# Interface mutations in a minibinder against a Sphingomonadales DUF6265 domain-containing protein

Target sequence, possibly a single domain of the protein: MIRMLCLLLLAATPAAAQETRSLSAGGTSPRAAIDQLGWLVGSWTGEAMGDRVAETYSAPLGGRIVGHFVAGDGKGGVSFTELVEYVPLNGSIAYRVRHFGPDMKGWEDKIGVPVVFPLVAVEGARWYFDGMTIDRTGPDALTMWVRIGDGAKANEVPFRLKRAEGSAKP

Starting minibinder, 86 residues: MTLEEAIEAFDGDPDELRRFAIEELEKMAARYEARAPEDPEAKSLAEHIESIVDYMKESPPPSLAEVRAPVRVILMYTSNDPNEGQ

Co-folded model of the target and the binder:
Amino acid sequence: MIRMLCLLLLAATPAAAQETRSLSAGGTSPRAAIDQLGWLVGSWTGEAMGDRVAETYSAPLGGRIVGHFVAGDGKGGVSFTELVEYVPLNGSIAYRVRHFGPDMKGWEDKIGVPVVFPLVAVEGARWYFDGMTIDRTGPDALTMWVRIGDGAKANEVPFRLKRAEGSAKP
Amino acid sequence: MTLEEAIEAFDGDPDELRRFAIEELEKMAARYEARAPEDPEAKSLAEHIESIVDYMKESPPPSLAEVRAPVRVILMYTSNDPNEGQ
């Protein structure tokens, strides 16, 4: 009975926890250095969007962390791939990405000025970038949240990843 | 019905869903184009959205399944824009 009452209280008051944040207008990113994200280096696998996903990050080079991502299409093929970067920006860090179809056609080929997602906050193991959150949920566990949609109707899509077996950790 | 609901639909008339999605994307591109003289990022995003609209209007057009991920990417960029009026 006490456990059931506690469960009802949780169900009755779900603060729809916003897993992602936005940088307020005129706001600035907190100080951060690329080395603080060194734990990302290596390979990660998991599930998102109804199929397997994988992500790999190289050791920092040229002041940035570069990686790639692949999403399955639910049918044994590839839905899309990504080139991903964490880069220095204004004494802080930003995330940026390019997407490619299964044929390697780039979807942002006409974007002349890159869209970046600057750091909003760091709280413990959570790194809030504008519209995208990374959360180190364990030494070999990572959850990413990506905000997709229109304002109040936006969804926060989770990517729950584990470090791949045998991948070298720097 | 939202743009996301239209492209994620498994039921319904695919031609109607495509038309609705195109119309929503065209309105979105117009909003970014209006910001473009003062915001190069908005200009680039407008061009990106227009490129996906052109793809959706090809003959024969792609299936809705084929446009889901490209449209989700647009929605990722636009959901992070504090100046997007909706």

The site combined strands and loops of the target. The strands presented F80, V97, H99, V146, R147 and I148, while the loops contributed the W107–I111 segment, V115 and F117. Binder helix 4 lay against the strands, and helix 3 ran beside the W107 loop.

All structures and effects on binding described here were computed, and none was measured. Each mutant was compared with its parent, the best design at that point.

## Helices 3 and 4 at the target's W107 loop

Y77M replaced a helix 4 tyrosine that hydrogen-bonded to target E108 and the V97 backbone and rested against E108, V115 and F117. The mutation was predicted to be deleterious, and the mutant could not be placed reliably on the target. Methionine has neither the ring nor the hydroxyl, so lost packing, lost hydrogen bonds or both may have been responsible.

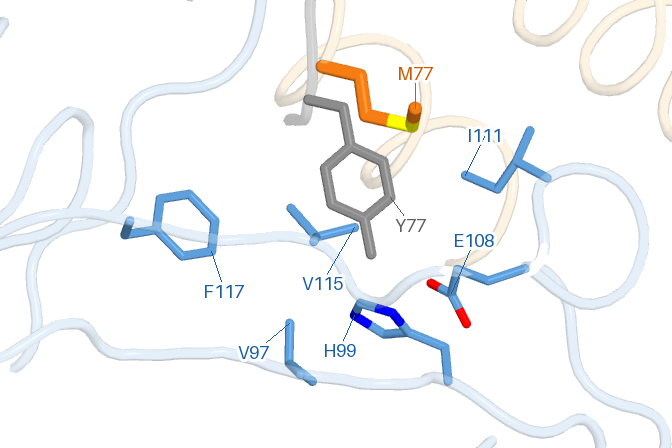
Y77M near target V97, E108, V115 and F117, with the old side chain gray, the new one orange and target residues blue. The close-ups each come from a single predicted structure, whose polar contacts are dashed; only those that persist from model to model count as bonds in the text.

In helix 3, H48Y enlarged a histidine that hydrogen-bonded to the backbone of target W107 and touched W107, E108 and I111. The predicted effect was neutral, and the parent was retained. Y48 still met target E108 and I111 but left W107. The pose shifted, bringing binder S51 and I52 to target W107 and binder D54 into a salt bridge with target K110. Losses elsewhere, including the hydrogen bond from binder E4 to target N155, may have offset these gains.

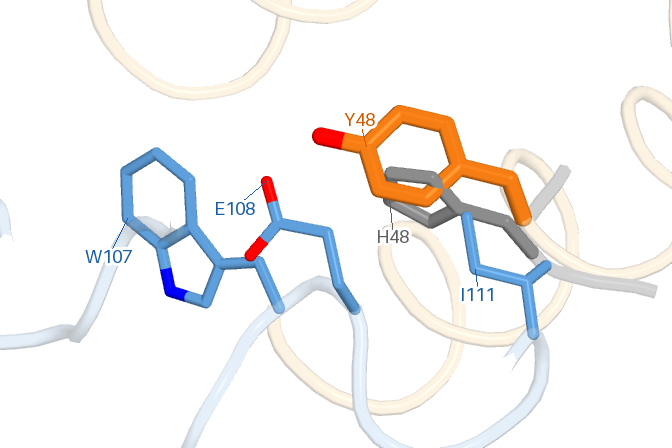
H48Y beside target W107, E108 and I111.

P70Y exchanged a helix 4 proline that lay against target W107. This mutation was predicted to be neutral and was not kept. Tyrosine preserved the W107 contact, suggesting that either ring could cover the indole. Binder Y55 and E58 gained contacts with target K105, while binder Y77 lost its packing against target E108.

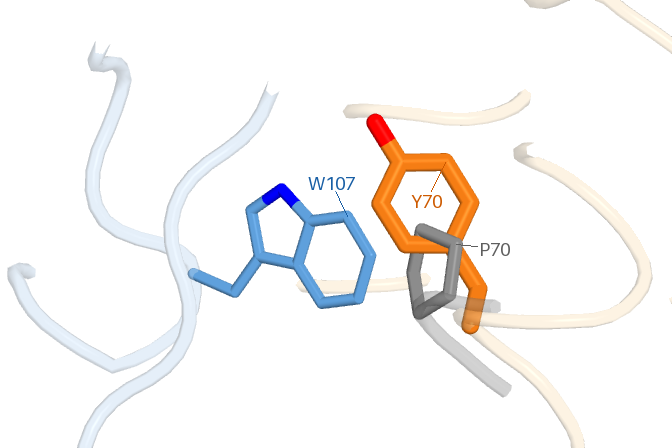
P70Y next to target W107.

S51K lengthened a helix 3 serine that touched target K110. It was predicted to be deleterious, and no dependable model of the complex emerged. Repulsion between the new lysine and target K110 was a plausible cause.

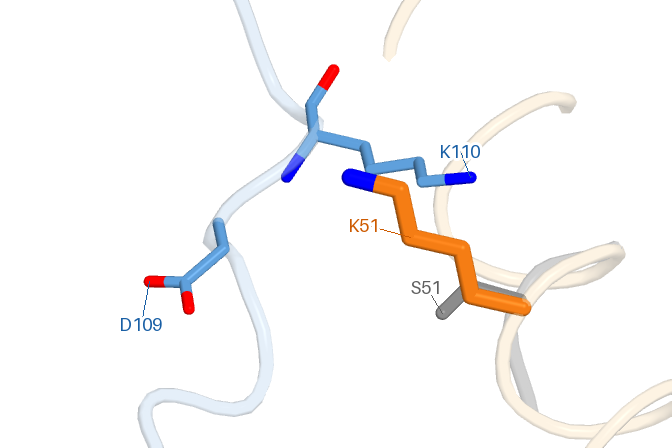
S51K laid onto the parent's pose, with target D109 and K110.

## Along the binding face of helix 4

Binder S79 hydrogen-bonded to target R147 and fitted against R147, I148 and G149. Its mutation to glutamate, S79E, was predicted to be deleterious and left the binding mode uncertain. Although a nearby arginine might seem to suit an acid, the serine lay close to the target backbone, where a longer, charged side chain probably fitted poorly.

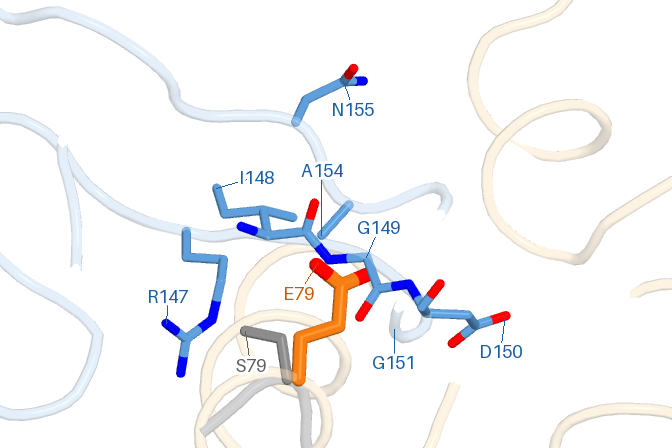
S79E superimposed on the parent's pose, with target R147–G151, A154 and N155.

A69L added bulk to a binder alanine that contacted target F80 and W107. The prediction was deleterious, with no well-defined placement of the binder. A methyl group may have been all that fitted comfortably between the helix and this aromatic surface.

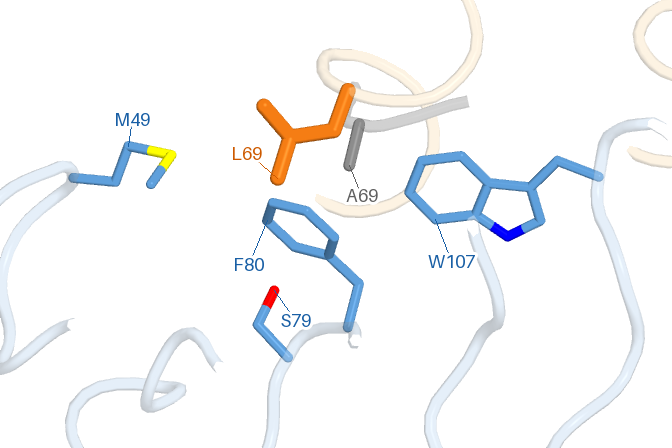
A69L among target M49, S79, F80 and W107.

M76F introduced a ring where binder methionine touched target F117 and V146. It was predicted to be neutral, so methionine stayed. Phenylalanine kept these partners and also reached target Y95. This hydrophobic patch apparently accepted either a flexible or an aromatic side chain without rewarding the added contact.

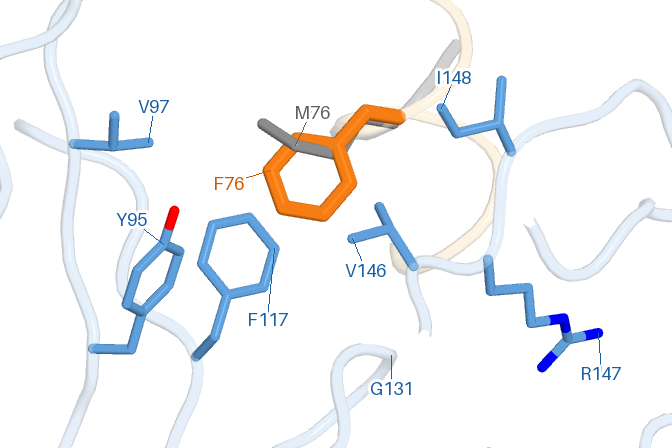
M76F with target Y95, F117, V146 and neighboring residues.

P70D placed an acid at the binder proline that rested on target W107. A deleterious effect was predicted, and the complex could not be modelled with confidence. Since tyrosine had been tolerated, loss of proline alone was an unlikely explanation. More probably, a carboxylate was costly to strip of water and covered the indole poorly.

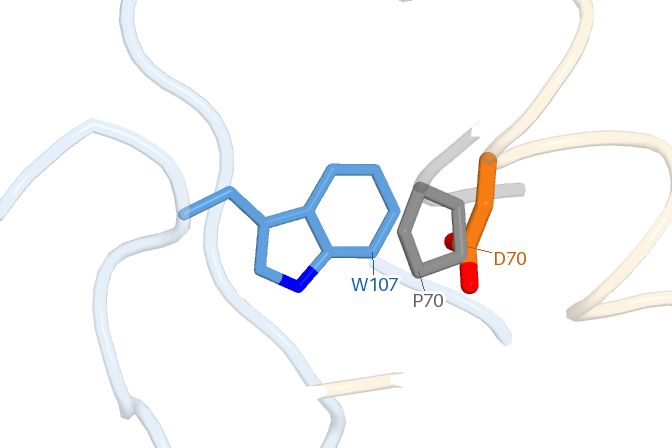
P70D beside target W107.

L75V shortened a binder leucine that lay on target I148 and G149. Though chemically conservative, the mutation was predicted to be deleterious and yielded no reliable pose. Valine may have failed to reach the target surface, and its lower helix propensity could have added to the cost.

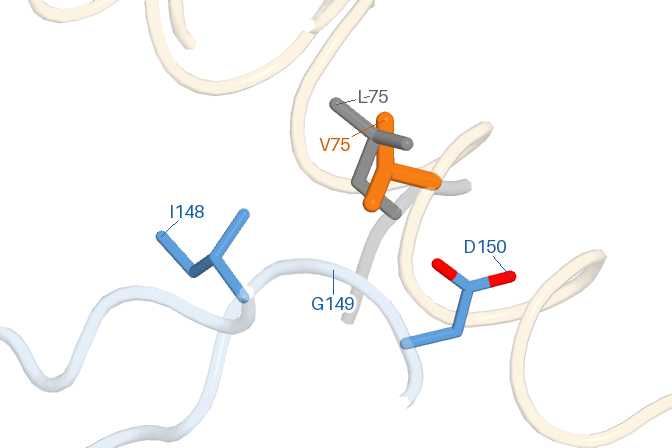
L75V facing target I148, G149 and D150.

Y77F removed only the hydroxyl of the binder tyrosine, the group that bonded to target E108 and the V97 backbone. This mutant was predicted to be deleterious, and its position on the target was unresolved. Taken with Y77M, it suggested that hydrophobic packing was insufficient here and that the hydroxyl helped anchor helix 4.

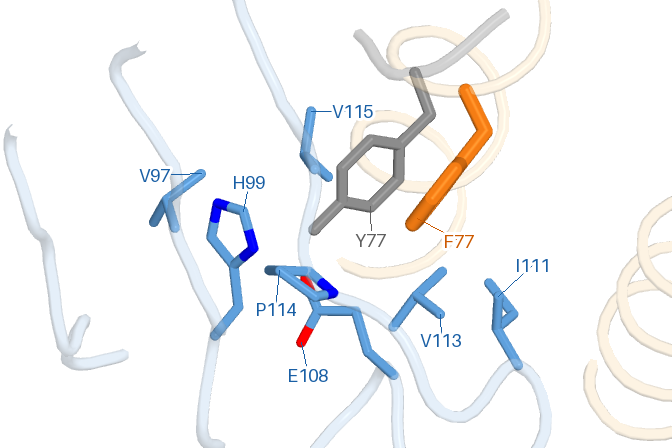
Y77F near target V97, H99, E108 and V115.

## Around target W107, I111 and H99

H48I, made in the still unchanged starting design, put an aliphatic side chain in place of the histidine that bonded to the target W107 backbone and contacted W107, E108 and I111. It was predicted to be strongly beneficial, and the mutant became the parent. I48 touched only target I111. Binder S51 now bonded to the target W107 backbone, binder I52 met the same tryptophan, and binder D54 formed a salt bridge with target K110, while binder N80 lost its contacts with target F117 and R147.

The same gains had appeared with the neutral H48Y, so they could not alone explain the improvement. A compact, nonpolar isoleucine may have matched target I111 better than either histidine or tyrosine did.

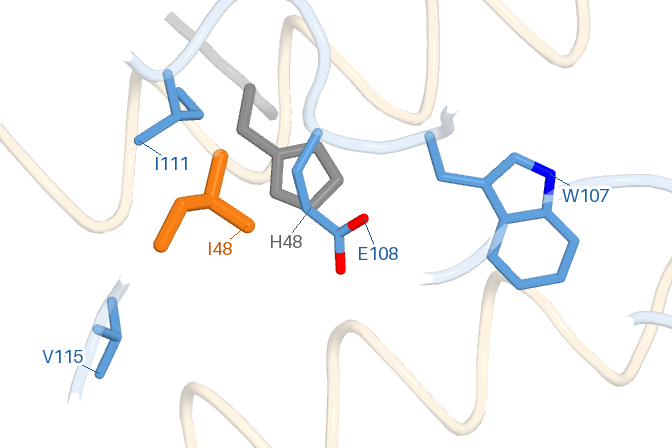
H48I with target W107, E108, I111 and V115.

In the H48I parent, S51L replaced the serine that bonded to the target W107 backbone and touched K110. The mutation was predicted to be neutral and was not carried forward. Leucine lay against target K110 and I111, but the hydrogen bond disappeared, as did the salt bridge from binder D54 to target K110. Nonpolar packing probably compensated. Tolerance of leucine also pointed to charge more than size as the difficulty with S51K, although the parents differed.

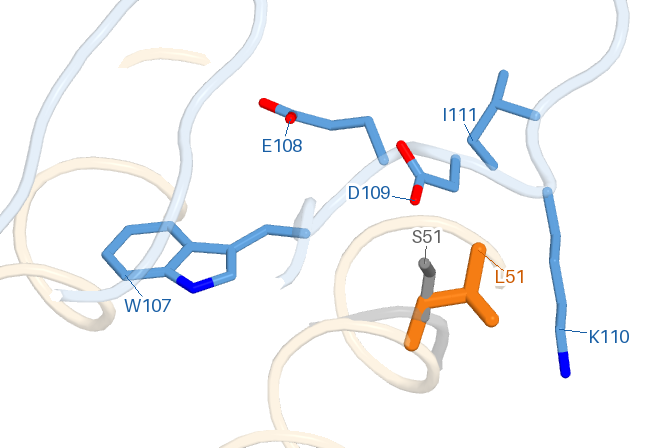
S51L along the target segment from W107 to I111.

V73E introduced a charge at a helix 4 valine seated against target H99 and W107. The predicted effect was strongly deleterious. Glutamate kept these contacts and even hydrogen-bonded to H99, but it came close to target E82, and binder Y55 lost its hydrogen bond to target D103. Charge repulsion and partial burial of the carboxylate likely outweighed the new bond.

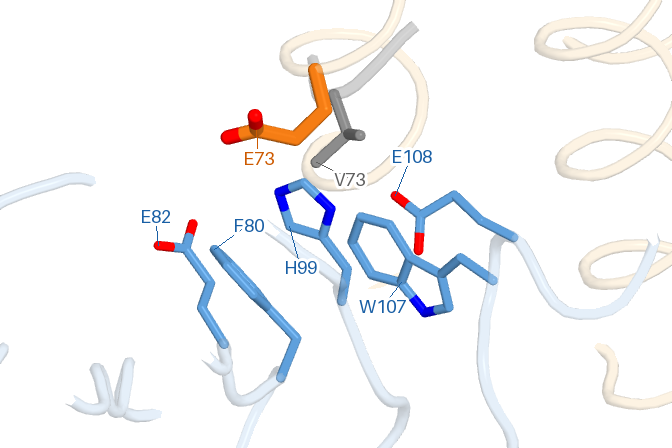
V73E among target F80, E82, H99 and W107.

## The start of helix 4 and the interface rim

P62K altered a binder loop proline that had no consistent contact with the target. It was predicted to be beneficial, making H48I/P62K the parent. The lysine only grazed target K75, and binder N80 regained its hydrogen bond to target R147. These contacts did not clearly explain the gain; a change in loop flexibility or overall charge may have contributed.

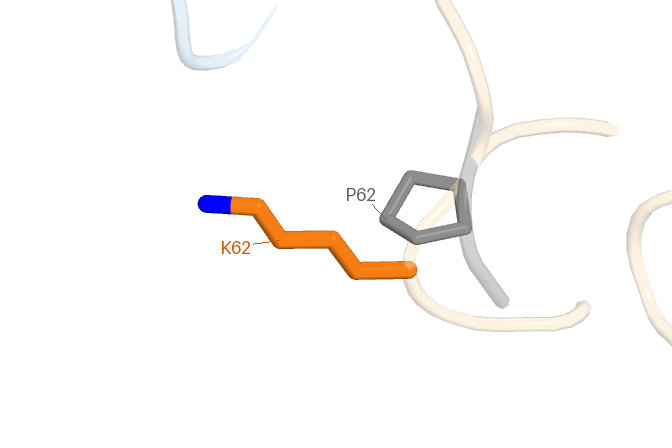
P62K in the binder loop, with no target residue near enough to be drawn.

E66R reversed the charge of a helix 4 glutamate that touched target P102 and sat near the like-charged D73. The reversal was predicted to be deleterious, even though arginine formed a salt bridge with D73 and kept the P102 contact. Elsewhere, binder E4 left target I148 and N155 for the D150 backbone, and binder E84 approached the negative charge of target D150. These distant changes may have cost more than the salt bridge supplied.

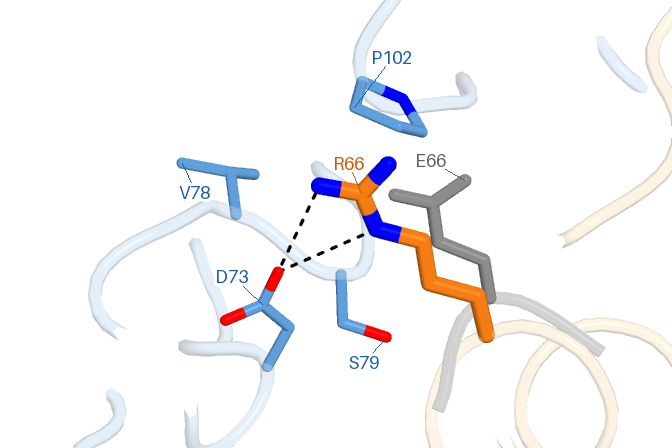
E66R near target D73, V78, S79 and P102.

A69L was also made in the H48I/P62K parent, where the alanine touched target F80. It was predicted to be deleterious in this background too. Leucine still met F80, but binder E4 lost packing against target I148 and N155 and binder Y55 left target G101, while new contacts formed at binder L3, I48 and S51. The extra bulk probably nudged the binder into a less favorable position.

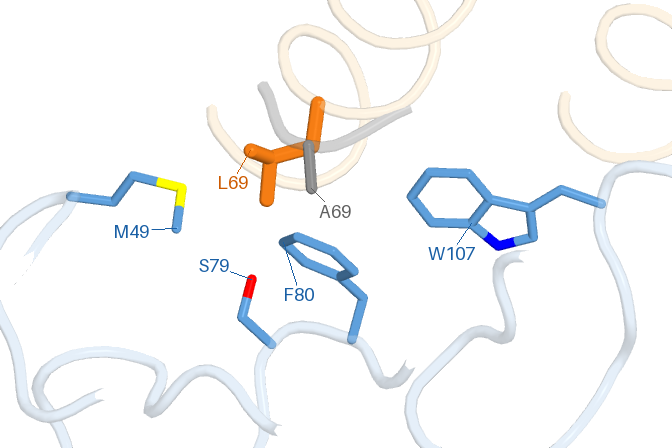
A69L in the H48I/P62K background, with target M49, S79, F80 and W107.

In helix 1, E4M replaced a glutamate that lay against target I148 and N155 and hydrogen-bonded to N155. The prediction was neutral, and the parent was retained. Methionine kept the packing without the hydrogen bond, while binder T78 and S79 lost contacts with target G149. A long side chain, polar or not, appeared sufficient here.

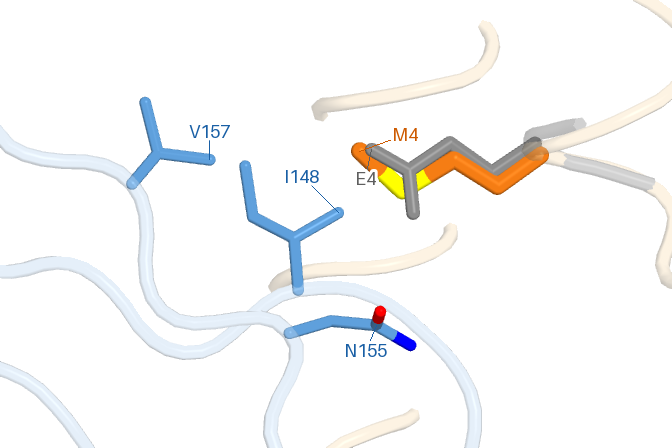
E4M beside target I148, N155 and V157.

## The whole interface

The best design was H48I/P62K, which was predicted to bind far better than the starting design and had a confidently modelled interface.

Its sequence was: MTLEEAIEAFDGDPDELRRFAIEELEKMAARYEARAPEDPEAKSLAEIIESIVDYMKESPPKSLAEVRAPVRVILMYTSNDPNEGQ

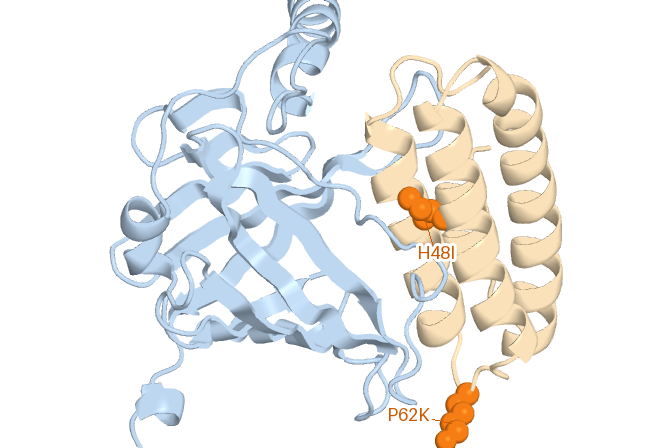
The H48I/P62K complex, with the target pale blue, the binder pale orange and the mutated side chains shown as orange spheres.

Against this target, the predictions favored a largely nonpolar helix 4 with well-placed hydroxyl groups. Binder Y77 supplied a hydroxyl for target E108, and the small S79 fitted the target backbone at R147–G149. Binder position 69 favored alanine against target F80, position 73 a nonpolar residue against H99 and W107, and position 75 the reach of leucine toward I148. Positions 70 and 76 also accepted aromatic rings, without benefit.

On helix 3, the predictions favored isoleucine at position 48 against target I111, with binder S51, I52, D54 and Y55 lining the W107 loop. Lysine was preferred to proline at binder position 62, for uncertain reasons. The binder changes to avoid were acids at positions 70, 73 and 79, lysine at 51, added bulk at 69, a shorter side chain at 75 and loss of the hydroxyl at 77. Arginine at 66 was also disfavored, despite its modelled salt bridge with target D73.